# A nanobody against bacterial ribosomal protein uL24

A proline, set where a strand gives way to a cysteine-bearing loop, marked the site studied here on uL24, a protein of the bacterial large ribosomal subunit.

Target sequence: MKVKKGDLVKVIAGKDKGKEGKVLRVIPKENKVIVENVRIVKRHQRPTQRLREGGIIEREAPIDASNVMVICPSCNKPTRIGYRFMEEKKVRFCKKCGEIVDKV

Starting nanobody: QVQLQESGGGLVQPGGSLRLSCAASGSLSDFNIMGWYRQVPGKERELVATISIRGKTNFADSARGRFTISRGNAKNTVYLQMNNLKPEDTAVYYCWSRDFGYSAYQTWGQGTQVTVSS

Computed backbone of the complex, before any changes:
Amino acid sequence: MKVKKGDLVKVIAGKDKGKEGKVLRVIPKENKVIVENVRIVKRHQRPTQRLREGGIIEREAPIDASNVMVICPSCNKPTRIGYRFMEEKKVRFCKKCGEIVDKV
Amino acid sequence: QVQLQESGGGLVQPGGSLRLSCAASGSLSDFNIMGWYRQVPGKERELVATISIRGKTNFADSARGRFTISRGNAKNTVYLQMNNLKPEDTAVYYCWSRDFGYSAYQTWGQGTQVTVSS
């Protein structure tokens, strides 16, 4: 998948359009991502030794990866991702500004 | 957490120049971007210019050709050189930062007034 854990993304379609958040997890088999503060749903959390009463909690649900665009860490714009080789390592680059997107 | 301090605003005649400075305190990653937005009362903040820690710049159309942006050697200070200022450049200028190596939350300075008037 072009989107990786830790990327900042912008939601470009659906009810959460316009929201930005970090990718918390990628689900390649379903082409889905979990994005911080996007598609929040309520879940019932069972009591545990540390959380004696339990309760209703909110967690991010998966969304289709086609509904997000990576925000380039160099130009701060939502962008399509290209690939190139640098020193025999495949890296992602921003198609708008040409800078490498991958973190060190 | 990064904190931003602007300086360099003020009153200038049309055609004049001003240089804004912004100093960031705290740790910066290799994926830090800094720059300026500006706001006229009653309107939304608009981009003026940004510069990445590696020196990649981006300008709004209204600023291209008249403004330049640079980053100090230590990378924690950025400068906006504004030339050939026009009355429509009058606004509060906010230093802005986003650090993709950390939380990627946007951080804003308190703003500095730039007024272009005869």
């Amino acid at each position: 998948m072009k989107v990786k854990k830790g990327d900042l993304v912008k939601v470009i379609a659906g009810k959460d359009k316009g929201k930005e958040g970090k990718v918390l997890r990628v689900i390649p088999k379903e082409n889905k991502v979990i994005v911080e503060n996007v598609r929040i749903v309520k879940r019932h959390q069972r009591p545990t030794q540390r959380l004696r009463e339990g309760g209703i909690i909110e967690r991010e649900a998966p969304i289709d990866a086609s509904n997000v665009m990576v925000i380039c860490p160099s130009c701060n714009k939502p962008t399509r991702i290209g690939y190139r080789f640098m020193e025999e390592k495949k890296v992602r680059f921003c198609k708008k500004c040409g800078e490498i997107v991958d973190k060190v | 957490q990064v904190q931003l301090q602007e300086s360099g605003g003020g009153l200038v005649q049309p055609g004049g120049s001003l240089r804004l400075s912004c100093a960031a305190s705290g740790s910066l990653s290799d994926f830090n971007i800094m720059g300026w937005y500006r706001q006229v009362p009653g309107k939304e903040r608009e981009l003026v210019a940004t510069i990445s820690i590696r020196g990649k710049t981006n300008f709004a159309d209204s600023a291209r050709g008249r403004f330049t942006i640079s980053r100090g050697n230590a990378k924690n200070t950025v400068y906006l050189q504004m030339n050939n200022l026009k009355p429509e450049d009058t606004a509060v200028y906010y230093c802005w930062s986003r650090d993709f190596g950390y939380s990627a939350y946007q951080t804003w300075g308190q703003g500095t007034q730039v007024t272009v008037s005869s």

Every structure and every effect on binding was predicted by computer, and none was measured. Numbering runs sequentially along each chain rather than by an antibody scheme, and residues belong to the binder unless assigned to the target.

At the start, Phe31 and Ile33 of CDR1 and Phe100 of CDR3 surrounded that proline, target Pro73. Arg98 paired with target Glu20, while CDR2 lay against target Ser74 and Glu99. Each design was built on and compared with the baseline, the best sequence so far.

## Aspartate 30 to phenylalanine, tyrosine 105 to threonine

This design ranked higher and became the baseline. Asp30 had grazed target Val104, and Phe30 grazed target Asp102 instead, while position 105 made no lasting contact in either form. Such sparse contacts did not explain the gain.

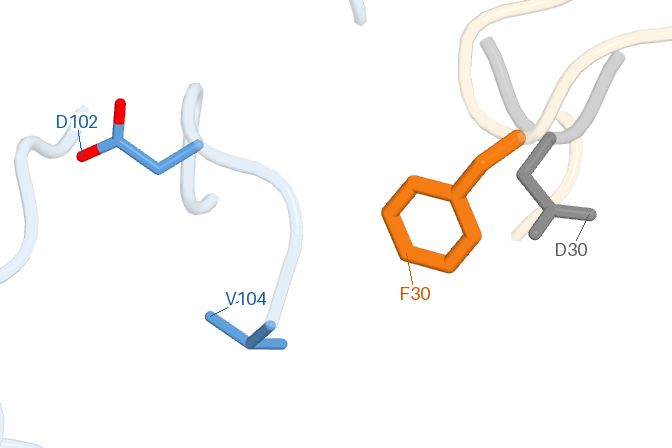
Aspartate 30 (gray, old) to phenylalanine (orange, new), with target Asp102 and Val104 in blue. In every panel, a dashed line is a polar contact in that particular model; the discussion ignores those that don't recur across predictions.

## Serine 52 to glycine, serine 103 to asparagine

Predicted binding was much weaker. Ser52 had rested against target Ser74, which glycine, having no side chain, scarcely reached. Position 103 still brushed target Lys22, but Tyr102 lost its backbone hydrogen bond to that lysine. These losses may have outweighed new packing against target Cys75 and Cys97.

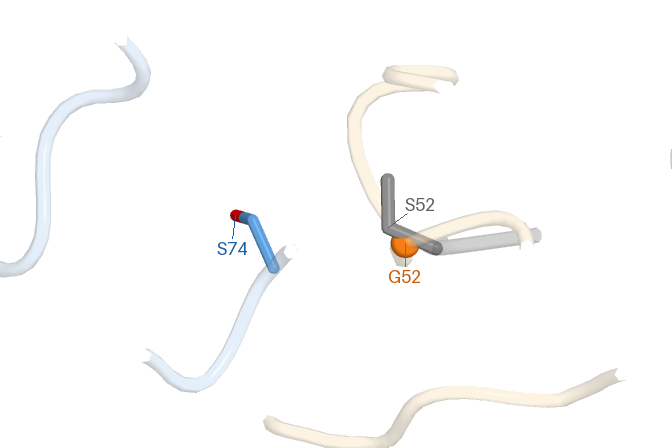
Serine 52 to glycine, beside target Ser74.

## Phenylalanine 31 to aspartate, phenylalanine 100 to tryptophan

The pair ranked far lower, and no reliable complex emerged. Both phenylalanines had touched target Pro73, with Phe100 also covering target Leu8, Ile71 and Cys72. Either a charge or a larger ring could have disrupted this nonpolar packing.

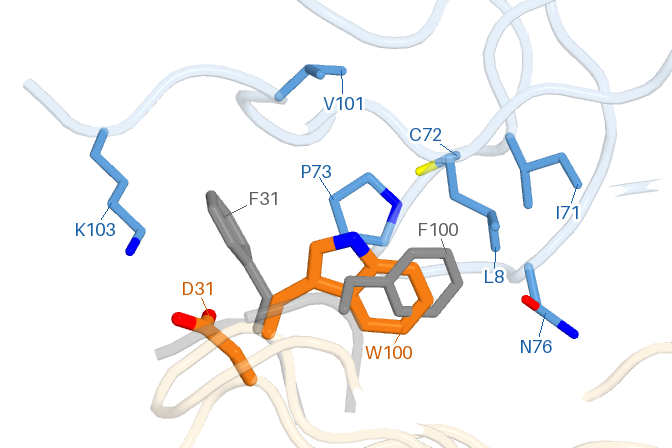
Phenylalanine 31 to aspartate and phenylalanine 100 to tryptophan, around target Leu8, Ile71 and Pro73.

## Phenylalanine 100 to leucine, serine 103 to arginine

The result was a much poorer predicted binder whose placement was uncertain. Leucine may have been too small for the patch beneath Phe100, or arginine may have been repelled by target Lys22, which Ser103 had skimmed.

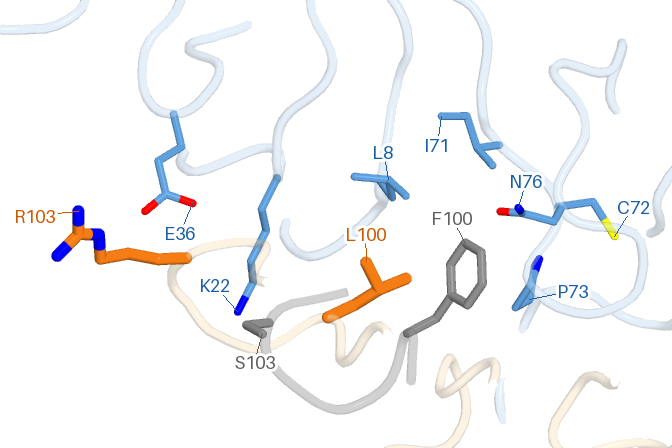
Phenylalanine 100 to leucine and serine 103 to arginine, near target Leu8, Lys22 and Pro73.

## Asparagine 58 to serine, tyrosine 102 to tryptophan

This design underperformed in silico. Trp102 leaned on target Lys5 and Gly6 in place of the backbone hydrogen bond to target Lys22, and Phe100 left target Asn76. Position 58 remained marginal. The new packing apparently did not repay the losses.

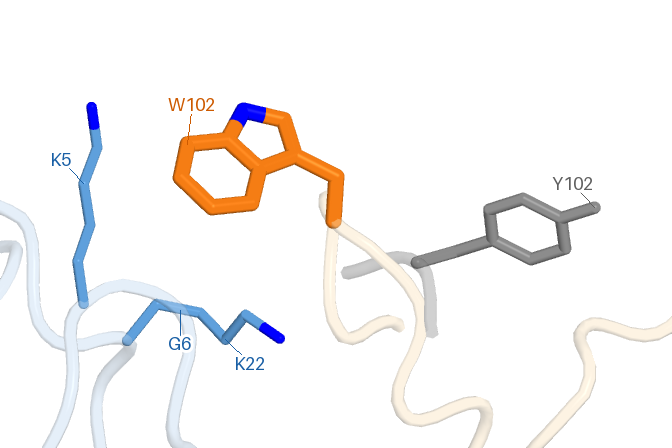
Tyrosine 102 to tryptophan, with target Lys5, Gly6 and Lys22.

## Isoleucine 33 to glutamine, arginine 54 to histidine

These mutations were predicted to weaken binding greatly, leaving no dependable pose. Ile33 had lain across target Pro73, Ser74 and Asn76, and Arg54 had formed a salt bridge with target Glu99. Polar glutamine and shorter, mostly neutral histidine were both plausible causes.

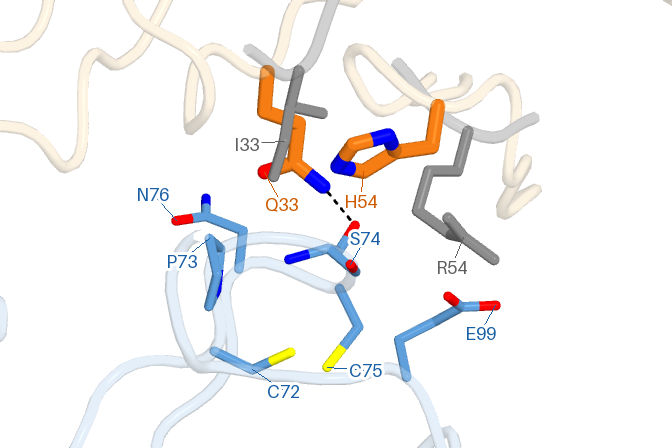
Isoleucine 33 to glutamine and arginine 54 to histidine, with target Pro73, Ser74 and Glu99.

## Isoleucine 33 to proline, arginine 98 to phenylalanine

The design ranked far below the baseline and could not be placed with confidence. Phenylalanine could reproduce neither the salt bridge from Arg98 to target Glu20 nor its hydrogen bond to target Asn76. Proline may also have distorted the backbone facing target Pro73.

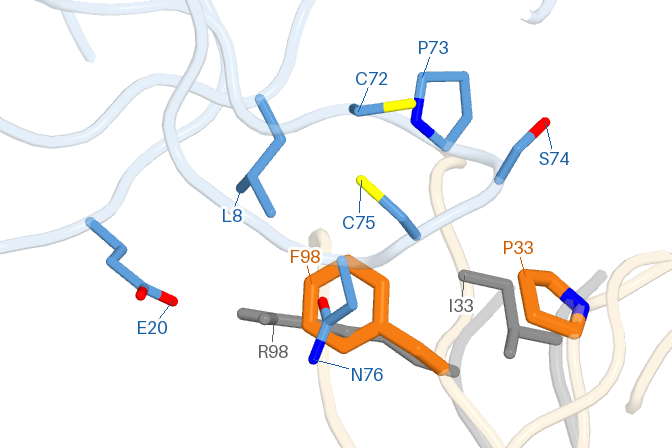
Isoleucine 33 to proline and arginine 98 to phenylalanine, overlaid on the baseline pose with target Glu20, Pro73 and Asn76.

## Arginine 98 to serine, tyrosine 102 to arginine

Predicted binding was far weaker, with no trustworthy arrangement of the chains. Serine was probably too short to replace Arg98 between target Glu20 and Asn76. Arginine at 102, formerly hydrogen-bonded to target Lys22, may have added charge repulsion.

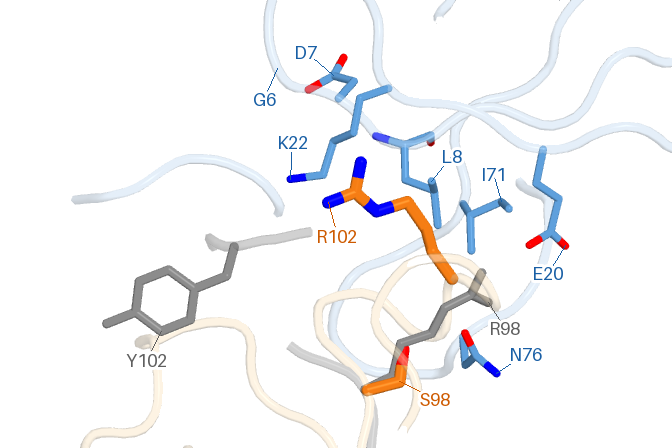
Arginine 98 to serine and tyrosine 102 to arginine, overlaid on the baseline pose with target Glu20, Lys22 and Asn76.

## Phenylalanine 31 to asparagine, tyrosine 102 to glutamine

This combination underperformed badly in silico. Gln102 kept the backbone bond to target Lys22. Phe31, however, had covered target Pro73 and Val101 through Lys103, whereas Asn31 only brushed the proline and lysine. Ile33 also lost its packing, suggesting that the ring had helped seat CDR1.

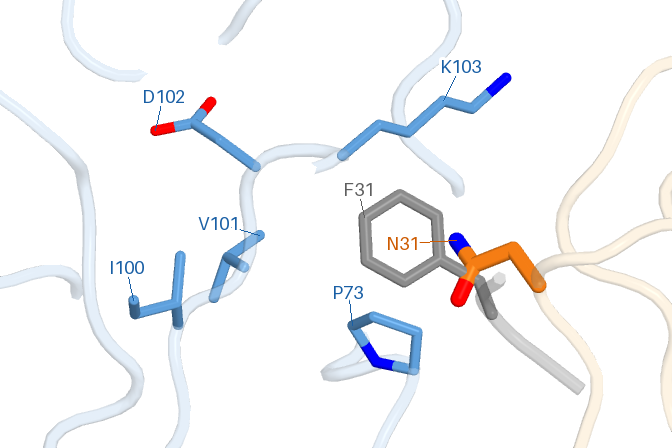
Phenylalanine 31 to asparagine, with target Pro73, Val101, Asp102 and Lys103.

## Lysine 56 to arginine, glycine 101 to arginine

The design ranked much lower, and the nanobody shifted. Lys56 had lain along target Glu99, which Arg56 hardly reached, while position 101 still grazed target Lys22. Framework residues Tyr37, Leu47 and Thr50 gained contacts, but Phe31 and Ile33 both left target Pro73, seemingly a poor exchange.

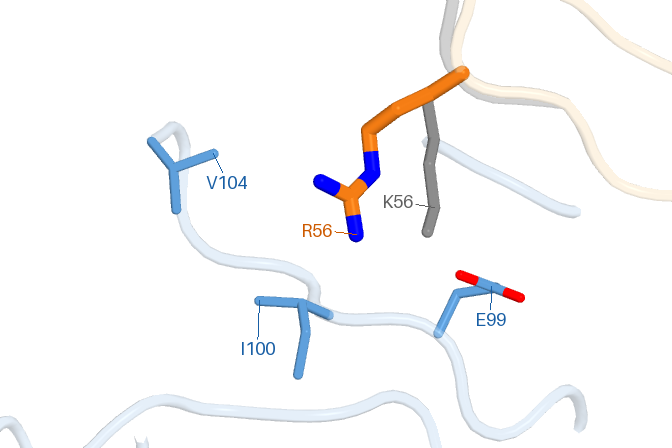
Lysine 56 to arginine, with the old binder overlaid on the new pose near target Glu99, Ile100 and Val104.

## Tyrosine 102 to tryptophan, alanine 104 to leucine

Predicted binding was weaker. Both larger side chains added packing, Trp102 against target Lys5 and Lys22 and Leu104 against the latter. Yet Phe100 lost its backbone hydrogen bond to target Lys22 and Phe31 left target Lys103, so the bulk may have displaced more useful contacts.

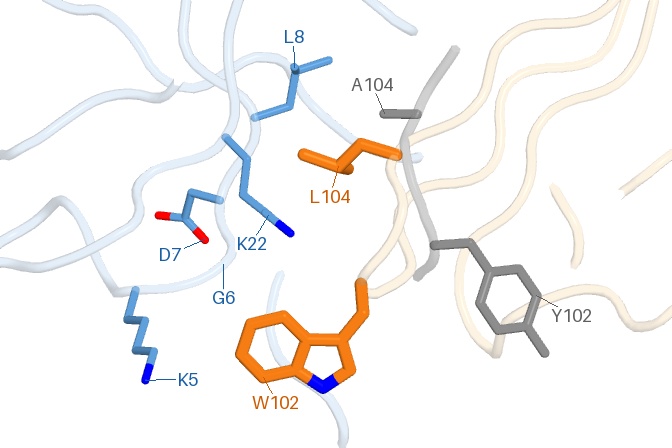
Tyrosine 102 to tryptophan and alanine 104 to leucine, with target Lys5, Leu8 and Lys22.

## Phenylalanine 31 to aspartate, tyrosine 102 to arginine

This was a far poorer predicted binder. Asp31 kept only glancing contact with target Pro73 and Lys103, and Arg102 lacked the backbone bond to target Lys22. Phe100 also withdrew from target Asn76. With both loops loosened, neither mutation could be singled out.

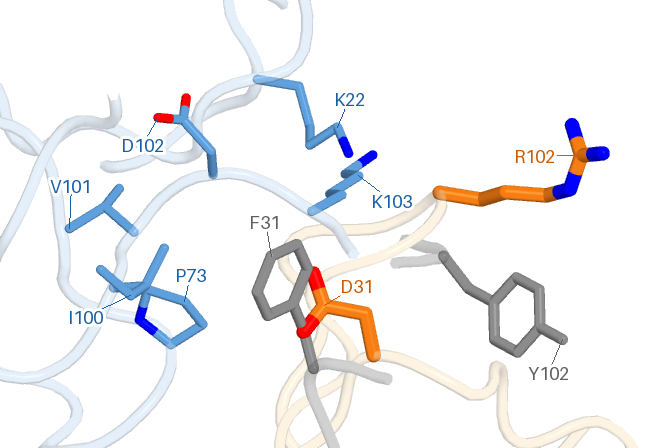
Phenylalanine 31 to aspartate and tyrosine 102 to arginine, with target Lys22, Pro73 and Lys103.

## Phenylalanine 31 to methionine, serine 52 to threonine

The pair ranked lower. Thr52 preserved packing on target Ser74, but Met31 held only target Lys103, and Ile33 slipped off target Pro73 and Asn76. A flexible nonpolar chain seemed an incomplete substitute for the ring, even though Lys56 gained a salt bridge to target Glu99.

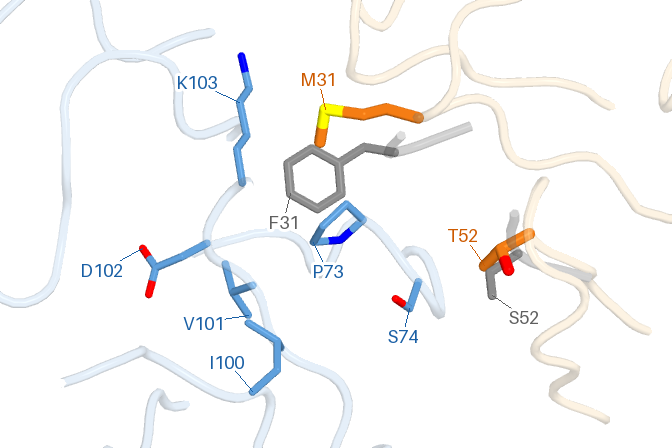
Phenylalanine 31 to methionine and serine 52 to threonine, with target Pro73, Ser74 and Lys103.

## Phenylalanine 30 to serine, phenylalanine 31 to asparagine

These mutations were predicted to weaken binding. Position 30 lost its faint contact with target Asp102, and Asn31 merely skimmed target Pro73 and Lys103. As in the earlier Asn31 design, Ile33 left target Pro73, Ser74 and Asn76, again implicating the missing Phe31 ring.

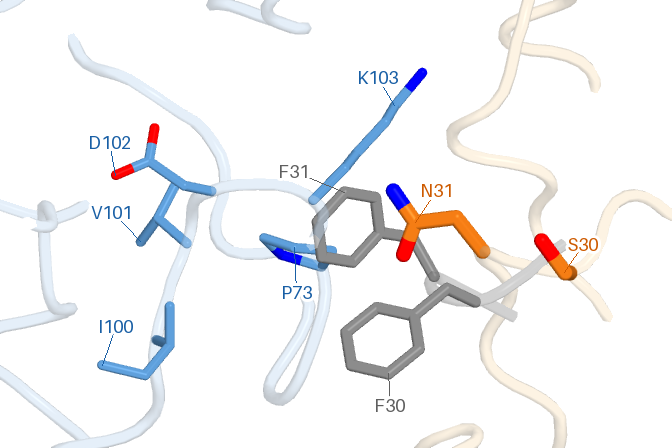
Phenylalanine 30 to serine and phenylalanine 31 to asparagine, with target Pro73, Asp102 and Lys103.

## Serine 52 to threonine, arginine 98 to leucine

Predicted binding was much weaker, and the pose was unresolved. Since threonine had previously maintained contact with target Ser74, the likelier cause was leucine, which could not make the polar bonds of Arg98 to target Glu20 and Asn76.

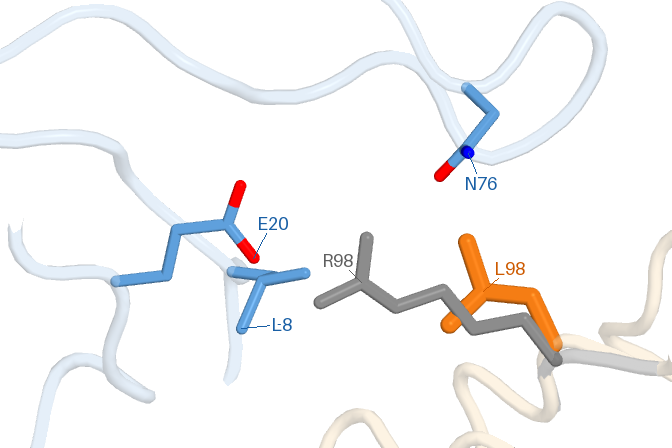
Arginine 98 to leucine, overlaid on the baseline pose with target Leu8, Glu20 and Asn76.

## Isoleucine 53 to histidine, tyrosine 102 to glycine

This design outperformed the baseline in silico, and both mutations were carried forward. Gly102 retained the backbone bond to target Lys22, which therefore needed no side chain. Neither residue at 53 steadily touched the target, though Ile33 gained packing on target Cys75. The contacts left the improvement largely unexplained.

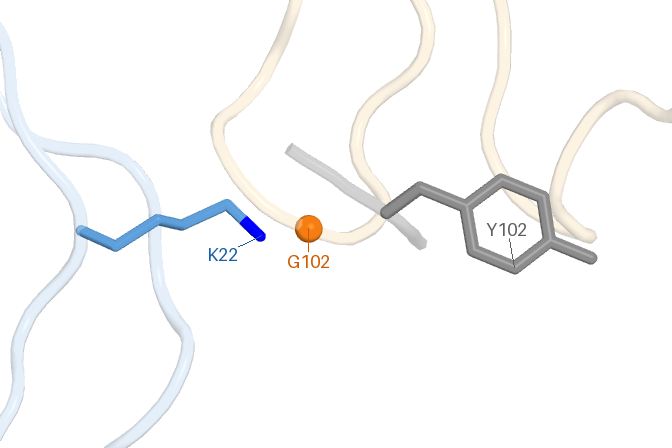
Tyrosine 102 to glycine, beside target Lys22.

## Phenylalanine 30 to aspartate, asparagine 58 to phenylalanine

Predicted binding was stronger, making this the new baseline. Asn58 had scarcely reached target Lys77, whereas Phe58 settled against target Ser74, Cys75 and Cys97, whose cysteine sulfurs plausibly suited an aromatic ring. The restored Asp30 replaced packing on target Lys103 with a salt bridge. Either gain may have offset the contacts Phe31 lost with target Val101 and Asp102.

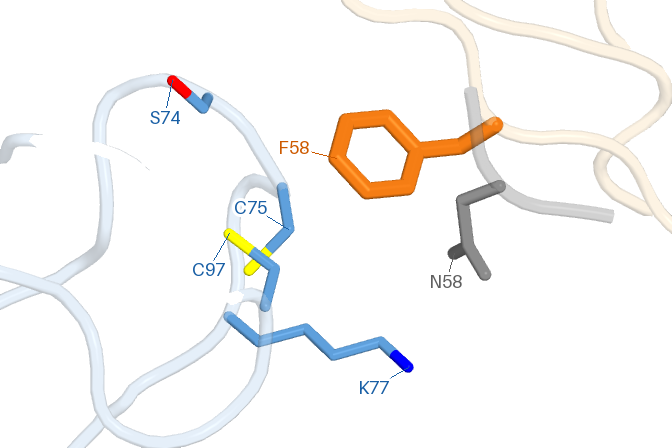
Asparagine 58 to phenylalanine, with target Ser74, Cys75, Lys77 and Cys97.

## Tryptophan 96 to leucine, alanine 104 to methionine

The design ranked far lower and yielded no convincing complex. Trp96 had rested on target Asn76, and Ala104 on target Leu8 and Lys22. Leucine may have left a gap, or methionine may have crowded a space suited to a methyl group.

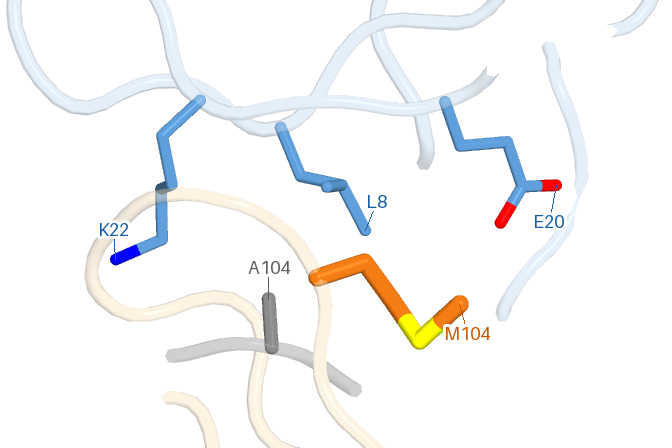
Alanine 104 to methionine, overlaid on the baseline pose with target Leu8, Glu20 and Lys22.

## Phenylalanine 100 to leucine, alanine 104 to methionine

A much poorer predicted binder resulted, with no reliable position on the target. Phe100 and Ala104 had shared target Leu8, so reshaping them probably spoiled that fit. Each mutation had appeared in another severe drop, but neither was tested alone.

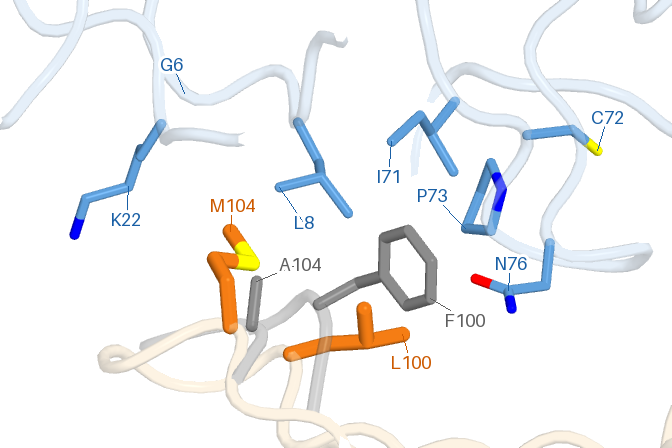
Phenylalanine 100 to leucine and alanine 104 to methionine, with target Leu8, Lys22, Ile71 and Pro73.

## The final design

The best design came from phenylalanine 30 to aspartate with asparagine 58 to phenylalanine. It ranked far above the start and had a confidently predicted interface. With position 30 restored, it differed from the start by His53, Phe58, Gly102 and Thr105.

Final sequence: QVQLQESGGGLVQPGGSLRLSCAASGSLSDFNIMGWYRQVPGKERELVATISHRGKTFFADSARGRFTISRGNAKNTVYLQMNNLKPEDTAVYYCWSRDFGGSATQTWGQGTQVTVSS

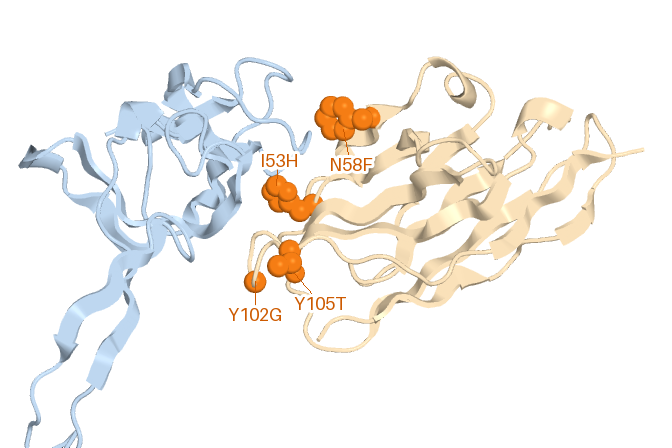
The whole final complex, with the target pale blue, the binder pale orange and side chains that differ from the start as orange spheres.

## What this target asked of a binder

Because mutations came in pairs, preferences at single positions remained inferences. The predictions favored a nonpolar collar around target Pro73, made of Phe31, Ile33 and Phe100, with the last extending to target Leu8 and Ile71. Beside it they favored arginine at 98, long enough and suitably charged to link target Glu20 and Asn76.

The preferred rim offered an aromatic ring at 58 to target Cys75 and Cys97, a serine at 52 to target Ser74, and backbone hydrogen bonds to target Lys22, with small residues at 102 and 104. Aspartate at 30 complemented target Lys103, although phenylalanine also served. Arg54, Lys56 and Trp96 appeared worth keeping, each on the evidence of one design.

The predictions disfavored polar replacements in the collar, resizing Phe100, removing Arg98, and placing arginine or extra bulk at positions 101 to 104. Added contacts did not compensate when CDR1 lost its hold on the target proline.